# Designing a minibinder for ribosome-binding factor A

This site on bacterial ribosome-binding factor A poses a mixed chemical problem. Its helices expose hydrophobic side chains among charged ones, beside a sheet with a largely polar face. A 70-residue minibinder has to cover this surface while compensating for the water it strips from polar groups.

Target: MLRHALAEMLARSEIHDDVLSSSVITVAEVRMTPDLKLATAYIMPLGGGDAAPVIAALEKHKKYIRSTLAKAVNLKYAPDVRFRADEGFDEAMKIERLLNSPQVRRDVEKDDE

Starting binder: SSPATRELLEAASRLFKLEGEREAEHGPPPPSRLSAAQTRQVVKLFRRALRGKVPPDASDREVIQFVRRQ

Predicted structure:
Amino acid sequence: MLRHALAEMLARSEIHDDVLSSSVITVAEVRMTPDLKLATAYIMPLGGGDAAPVIAALEKHKKYIRSTLAKAVNLKYAPDVRFRADEGFDEAMKIERLLNSPQVRRDVEKDDE
Amino acid sequence: SSPATRELLEAASRLFKLEGEREAEHGPPPPSRLSAAQTRQVVKLFRRALRGKVPPDASDREVIQFVRRQ
């Protein structure tokens, strides 16, 4: 619910910010802490470039985002929201490429003995 | 091992640590970004690289937890 609401908010350019308006932003995942007090949104800018400017822009507007998301999903208590780059995506793509390479495949196929 | 295998293990170490940080903050995570097959291949290579540092009967999850602590 939170992931979809945030993604829709960004896609509609509901936040008046030059960085956010000029960027295509993917919300990969939203995770809650077990006590439901904090939501972490993992963000990927289009093209896999530097997420830092996008993260900074999102943090600048976090009160507006938090309030709007709480209304959109009808939460009794709005969690705090923070934003992180989805660094795991880049690592996973690199791992996939390397596992498919001849050099690594040879090492994977060797006997351990 | 090849330079490509060393590069793979470095990338996998970073990924496992990122996923461990998410687990510590948020509880049980969604499925890993690696498939089960990819995970088995990576762990096989870690067992070889970590021979003597990890028990030979360690489970795949135990090997991953060892890597996270490094």

All structures and binding changes here are computed predictions, not laboratory measurements. Each variant mutates the reference, the best binder so far, and is compared with it.

## The first helix and the following loop

Variant 1. When the mutation alanine 12 to valine is introduced into the reference, predicted binding holds steady. Alanine only grazes target Ile95 and valine rests against it, but binder Leu34 loses contact with target Ala92. The two changes may cancel, and alanine stays.

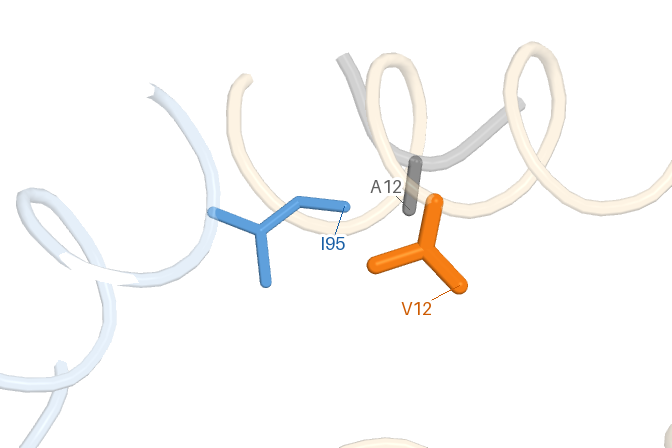
Alanine 12 to valine beside target Ile95, with the old side chain gray, the new one orange and the target blue. Here and below, any dashes link polar atoms that lie close in one sampled model; the text goes by what most predictions agree on, which may be fewer bonds.

Variant 2. In silico, the affinity of a variant combining histidine 26 to tyrosine and proline 29 to alanine is on par with the reference. Tyrosine keeps the hydrogen bond to target Thr40, adds others to target Arg31 and Arg82, and trades contact with target Met32 for Thr33. Position 29 remains at the fringe of target Arg31. The extra bonds bring no evident gain, and neither mutation is kept.

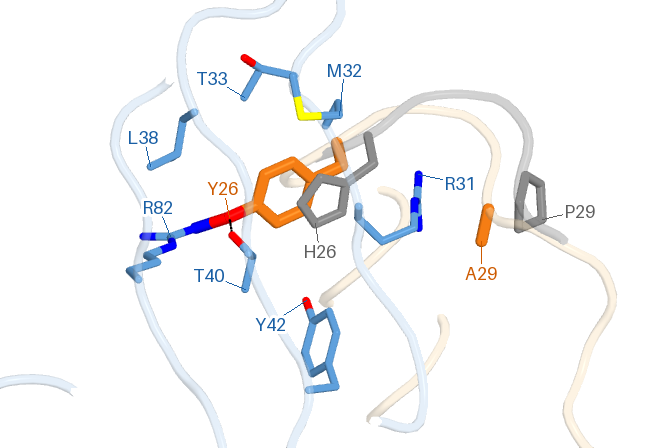
Histidine 26 to tyrosine and proline 29 to alanine, with target Arg31, Thr33, Thr40 and Arg82.

Variant 3. Probably, changing proline 29 to alanine, proline 31 to arginine and arginine 33 to tyrosine leaves the modelled binder holding the target more tightly. Binder positions 29 and 31 make little or no contact either way. Tyr33 replaces a salt bridge to target Asp86 with a hydrogen bond and close packing, and still covers target Gly88, Phe89 and Ala92. A ring may suit this patch better, although its contribution is not isolated. All three mutations carry forward.

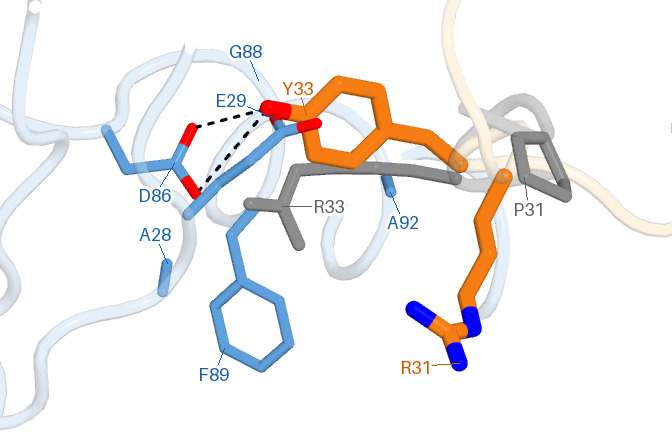
Arginine 33 to tyrosine and proline 31 to arginine, with target Asp86, Gly88, Phe89 and Ala92.

Variant 4. With tyrosine 33 to phenylalanine and arginine 48 to methionine installed, the design is expected to prove an equivalent binder. Phe33 stays against target Gly88 and Phe89 but loses Asp86 and Ala92. Met48 leans on target Lys110, giving up backbone hydrogen bonds and a salt bridge to target Asp112. These polar links appear dispensable, or new hydrophobic contacts with target Leu99 and Val104 may offset them. The reference stands.

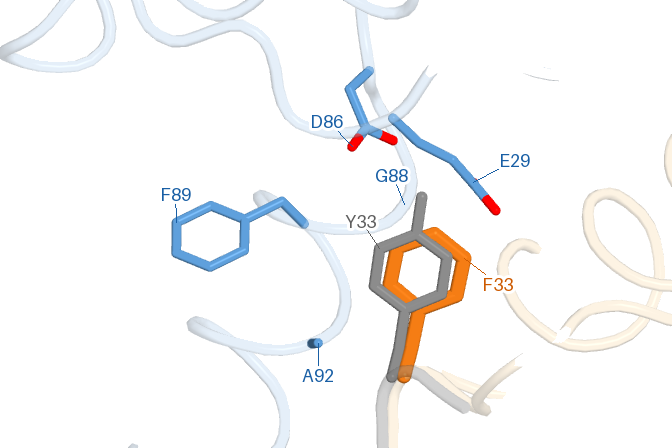
Tyrosine 33 to phenylalanine, with target Asp86, Gly88, Phe89 and Ala92.

## Polar contacts along the target helices

Variant 5. From what the model says, pairing threonine 5 to asparagine with arginine 14 to lysine likely has no effect on binding. Asn5 preserves the hydrogen bond to target Asp107. Lys14 still touches target Glu91 without the salt bridge, while binder Glu7 gains one with target Arg97, perhaps in compensation. Neither mutation is retained.

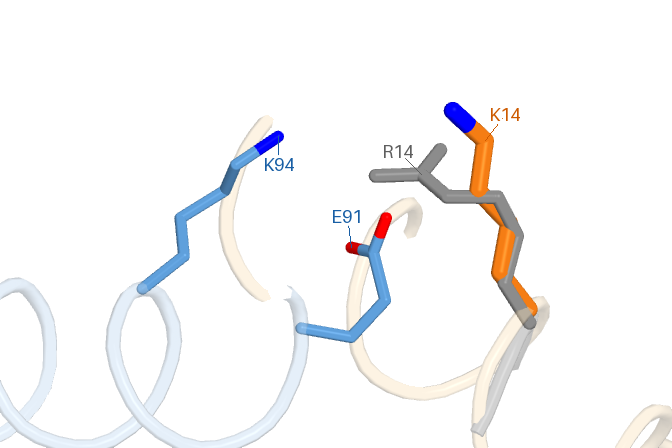
Arginine 14 to lysine, with target Glu91 and Lys94.

Variant 6. When serine 2 to histidine and lysine 44 to arginine are introduced, computed binding holds steady. His2 exchanges a hydrogen bond to target Asp107 for contact with target Gln103. Arg44 bonds to the backbone of target Val108 and Lys110 just as lysine does, suggesting that either donor serves. The reference is unchanged.

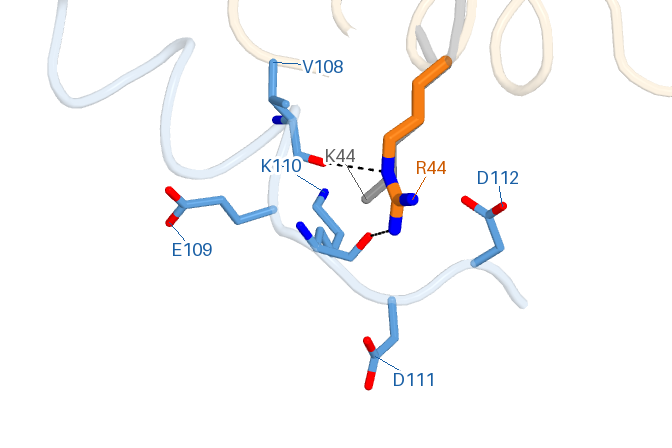
Lysine 44 to arginine, with target Val108 and Lys110.

## The sheet face and the target's tail

Variant 7. In silico, histidine 26 to tyrosine alone improves affinity over the reference. Histidine lies against target Arg31 and Met32, bonding to the latter's backbone. Tyrosine extends the packing to target Thr33 and Tyr42 and hydrogen bonds with target Thr40, Tyr42 and Arg82. The Tyr42 contacts are absent in variant 2, so the loop now carrying binder Arg31 and Tyr33 may help seat the ring. This becomes the reference.

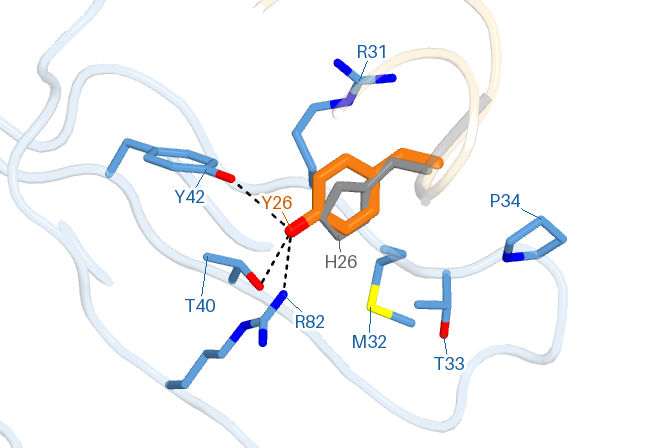
Histidine 26 to tyrosine, with target Arg31, Met32, Thr40, Tyr42 and Arg82.

Variant 8. Probably, alanine 29 to valine with leucine 45 to lysine leaves the modelled binder attached far less tightly. Lys45 keeps leucine's neighbours, target Asp107 and Val108, and adds a salt bridge to target Asp111, but placing a charge beside valine may be costly. Val29 presses on target Arg31, while binder Pro28 loses its backbone bond to that residue and binder Arg22 its salt bridge to target Glu29. Either mutation could be responsible, and both are dropped.

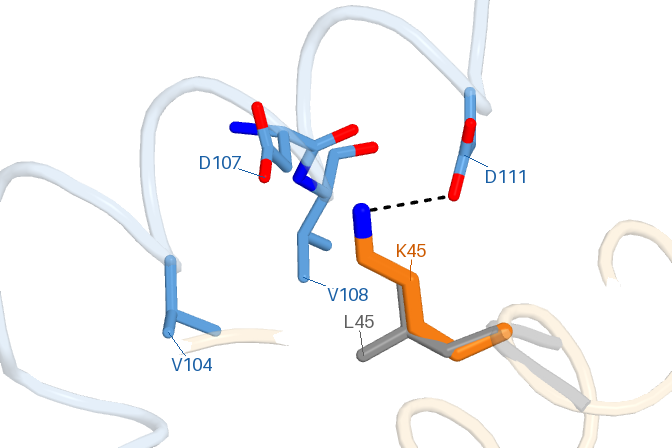
Leucine 45 to lysine, with target Asp107, Val108 and Asp111.

Variant 9. With arginine 22 to leucine and arginine 51 to glutamine installed, the design is predicted to be an inferior binder. Leucine cannot reproduce the salt bridges from Arg22 to target Glu29 and Asp86, and binder Tyr26 loses its hold on target Thr33 and Tyr42. Position 51 has hardly any contact to lose, making position 22 the likelier cause. Neither mutation is kept.

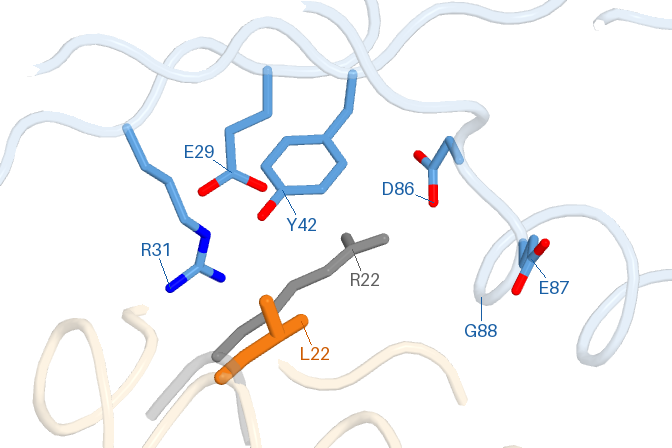
Arginine 22 to leucine, with target Glu29, Tyr42 and Asp86.

## The binding face of the first helix

Variant 10. According to the model, combining glutamate 7 to valine, arginine 14 to glycine and glutamate 25 to aspartate likely diminishes binding. Val7 scarcely reaches target Leu98, Gly14 loses the salt bridge to target Glu91, and the shorter Asp25 loses that to target Arg82. Glycine may also destabilize the helix. These effects cannot be separated, and the reference stands.

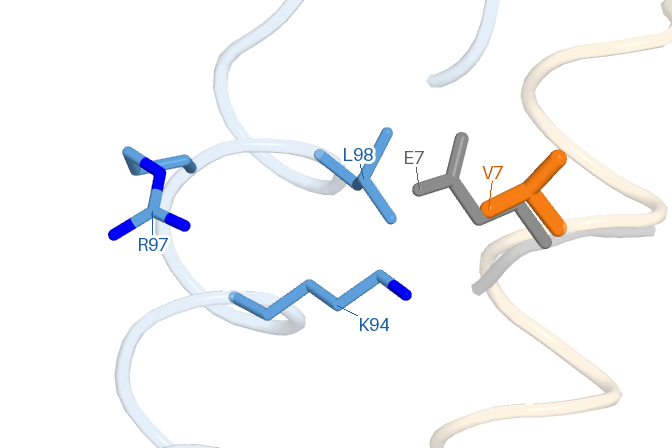
Glutamate 7 to valine, with target Lys94, Arg97 and Leu98.

Variant 11. When alanine 11 to serine and leucine 15 to phenylalanine are introduced, predicted binding improves. Ser11 gives up contact with target Ile95 but hydrogen bonds to target Glu91. Phe15 covers target Gly88, Glu91 and Ile95, as leucine does, and also reaches Ala92. Nearby, binder Tyr33 gains a hydrogen bond to target Glu29. Fuller packing and the new bonds may both contribute, and the pair carries forward.

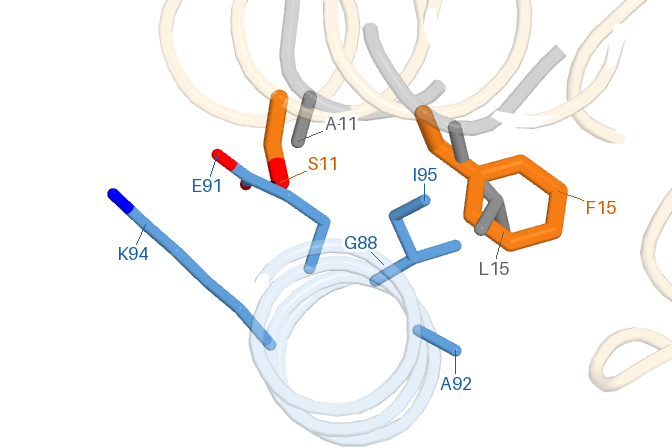
Leucine 15 to phenylalanine and alanine 11 to serine, with target Gly88, Glu91, Ala92, Lys94 and Ile95.

## Charged side chains on both binder helices

Variant 12. In silico, the lysine 44 to valine variant's affinity matches the reference. Valine forfeits the hydrogen bonds to the backbone of target Val108 and Lys110. Binder Arg48 picks up a bond to that Val108 backbone, possibly covering the loss. Lysine stays.

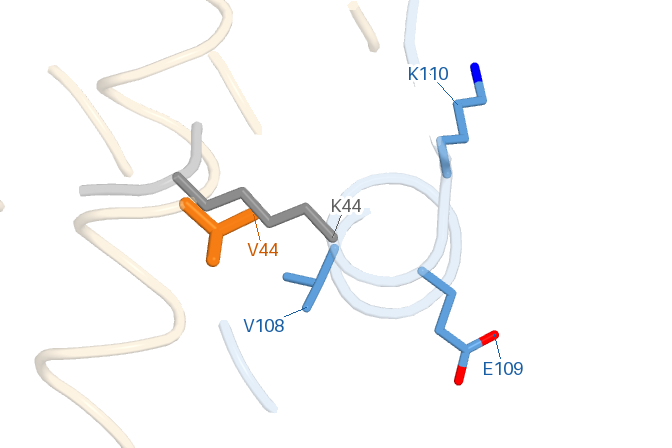
Lysine 44 to valine, with target Val108, Glu109 and Lys110.

Variant 13. Probably, glutamate 25 to tyrosine leaves the modelled binder holding just as tightly. A salt bridge to target Arg82 gives way to contact with target Thr33, suggesting that this charge pair is replaceable. Glutamate stays.

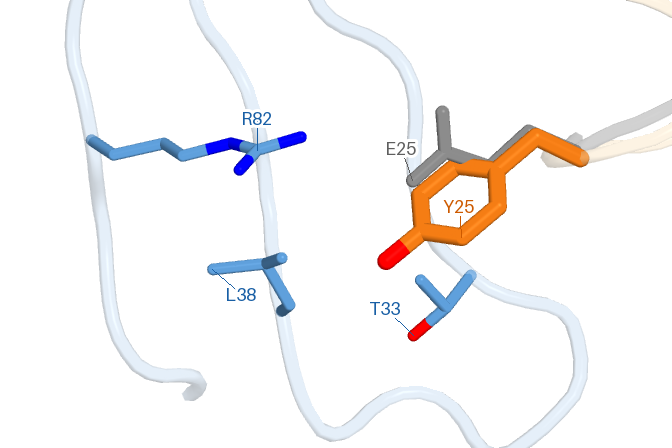
Glutamate 25 to tyrosine, with target Thr33, Leu38 and Arg82.

## Where the target's sheet meets its helix

Variant 14. With alanine 4 to tryptophan, phenylalanine 15 to tyrosine and arginine 22 to glycine installed, the design is expected to prove a far inferior binder. Trp4 and Tyr15 keep their predecessors' contacts, whereas Gly22 loses target Glu29, Asp86 and Tyr42. Binder Tyr26 and Tyr33 also lose hydrogen bonds. This points to position 22, though a hydroxyl buried at position 15 could add a penalty. All three are discarded.

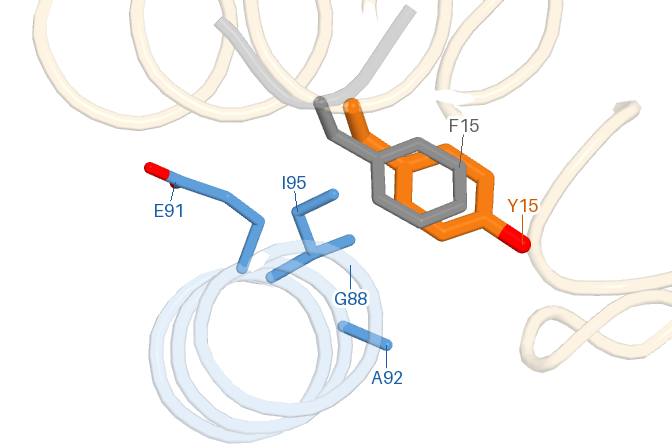
Phenylalanine 15 to tyrosine, with target Gly88, Glu91, Ala92 and Ile95.

Variant 15. From what the model says, serine 1 to asparagine with tyrosine 33 to serine likely diminishes binding greatly. Position 1 only brushes target Asp107 in either form. Ser33 loses the hydrogen bonds to target Glu29 and Asp86 and nearly all of the ring's packing. Since phenylalanine is tolerated in variant 4, lost bulk is the likelier explanation. The reference stands.

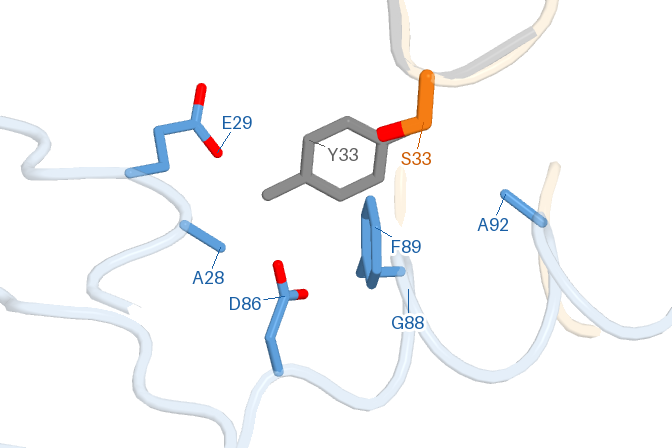
Tyrosine 33 to serine, with target Glu29, Asp86, Phe89 and Ala92.

Variant 16. When arginine 22 to glutamine is introduced alone, predicted binding declines. Glutamine loses the salt bridges to target Glu29 and Asp86 and only skims target Tyr42, while binder Tyr33 loses its bond to that glutamate. Polarity apparently cannot replace arginine's charge and reach, consistent with the leucine and glycine variants. Arginine stays.

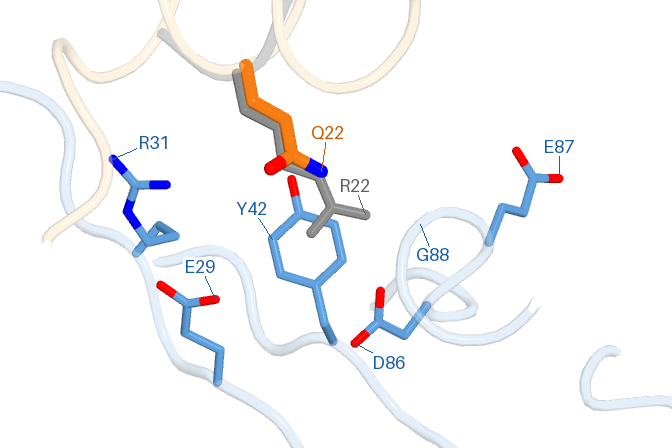
Arginine 22 to glutamine, with target Glu29, Tyr42 and Asp86.

## The whole interface

The best design is variant 11, predicted to bind far better than the start. It carries Ser11, Phe15, Tyr26, Ala29, Arg31 and Tyr33.

Final binder: SSPATRELLESASRFFKLEGEREAEYGPAPRSYLSAAQTRQVVKLFRRALRGKVPPDASDREVIQFVRRQ

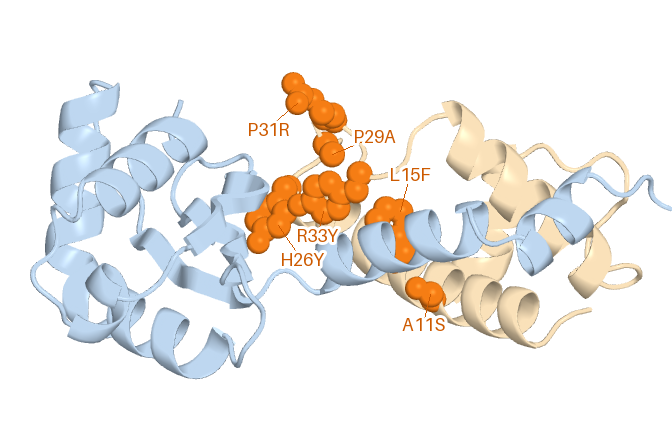
The final complex, with the target pale blue, the binder pale orange and side chains that differ from the start as orange spheres.

The predictions favor a long, positive side chain at binder position 22, where arginine bridges target Glu29 and Asp86. They favor aromatic rings around it: Tyr26 on the sheet at target Thr40, Tyr42 and Arg82, and a ring at position 33 over target Gly88 and Phe89. Along the target helices they favor binder Phe15 and Ser11 as a pair, with Leu8 and Leu45 retaining hydrophobic contacts.

Binder positions 2, 5, 12, 25, 44 and 48 tolerate at least some substitution, and extra polar contacts alone do not ensure a predicted gain. The clearest change to avoid is replacing Arg22. Combined mutations also argue against a small residue at position 33, against Lys45 together with Val29, and against shortening positions 7, 14 and 25 at once.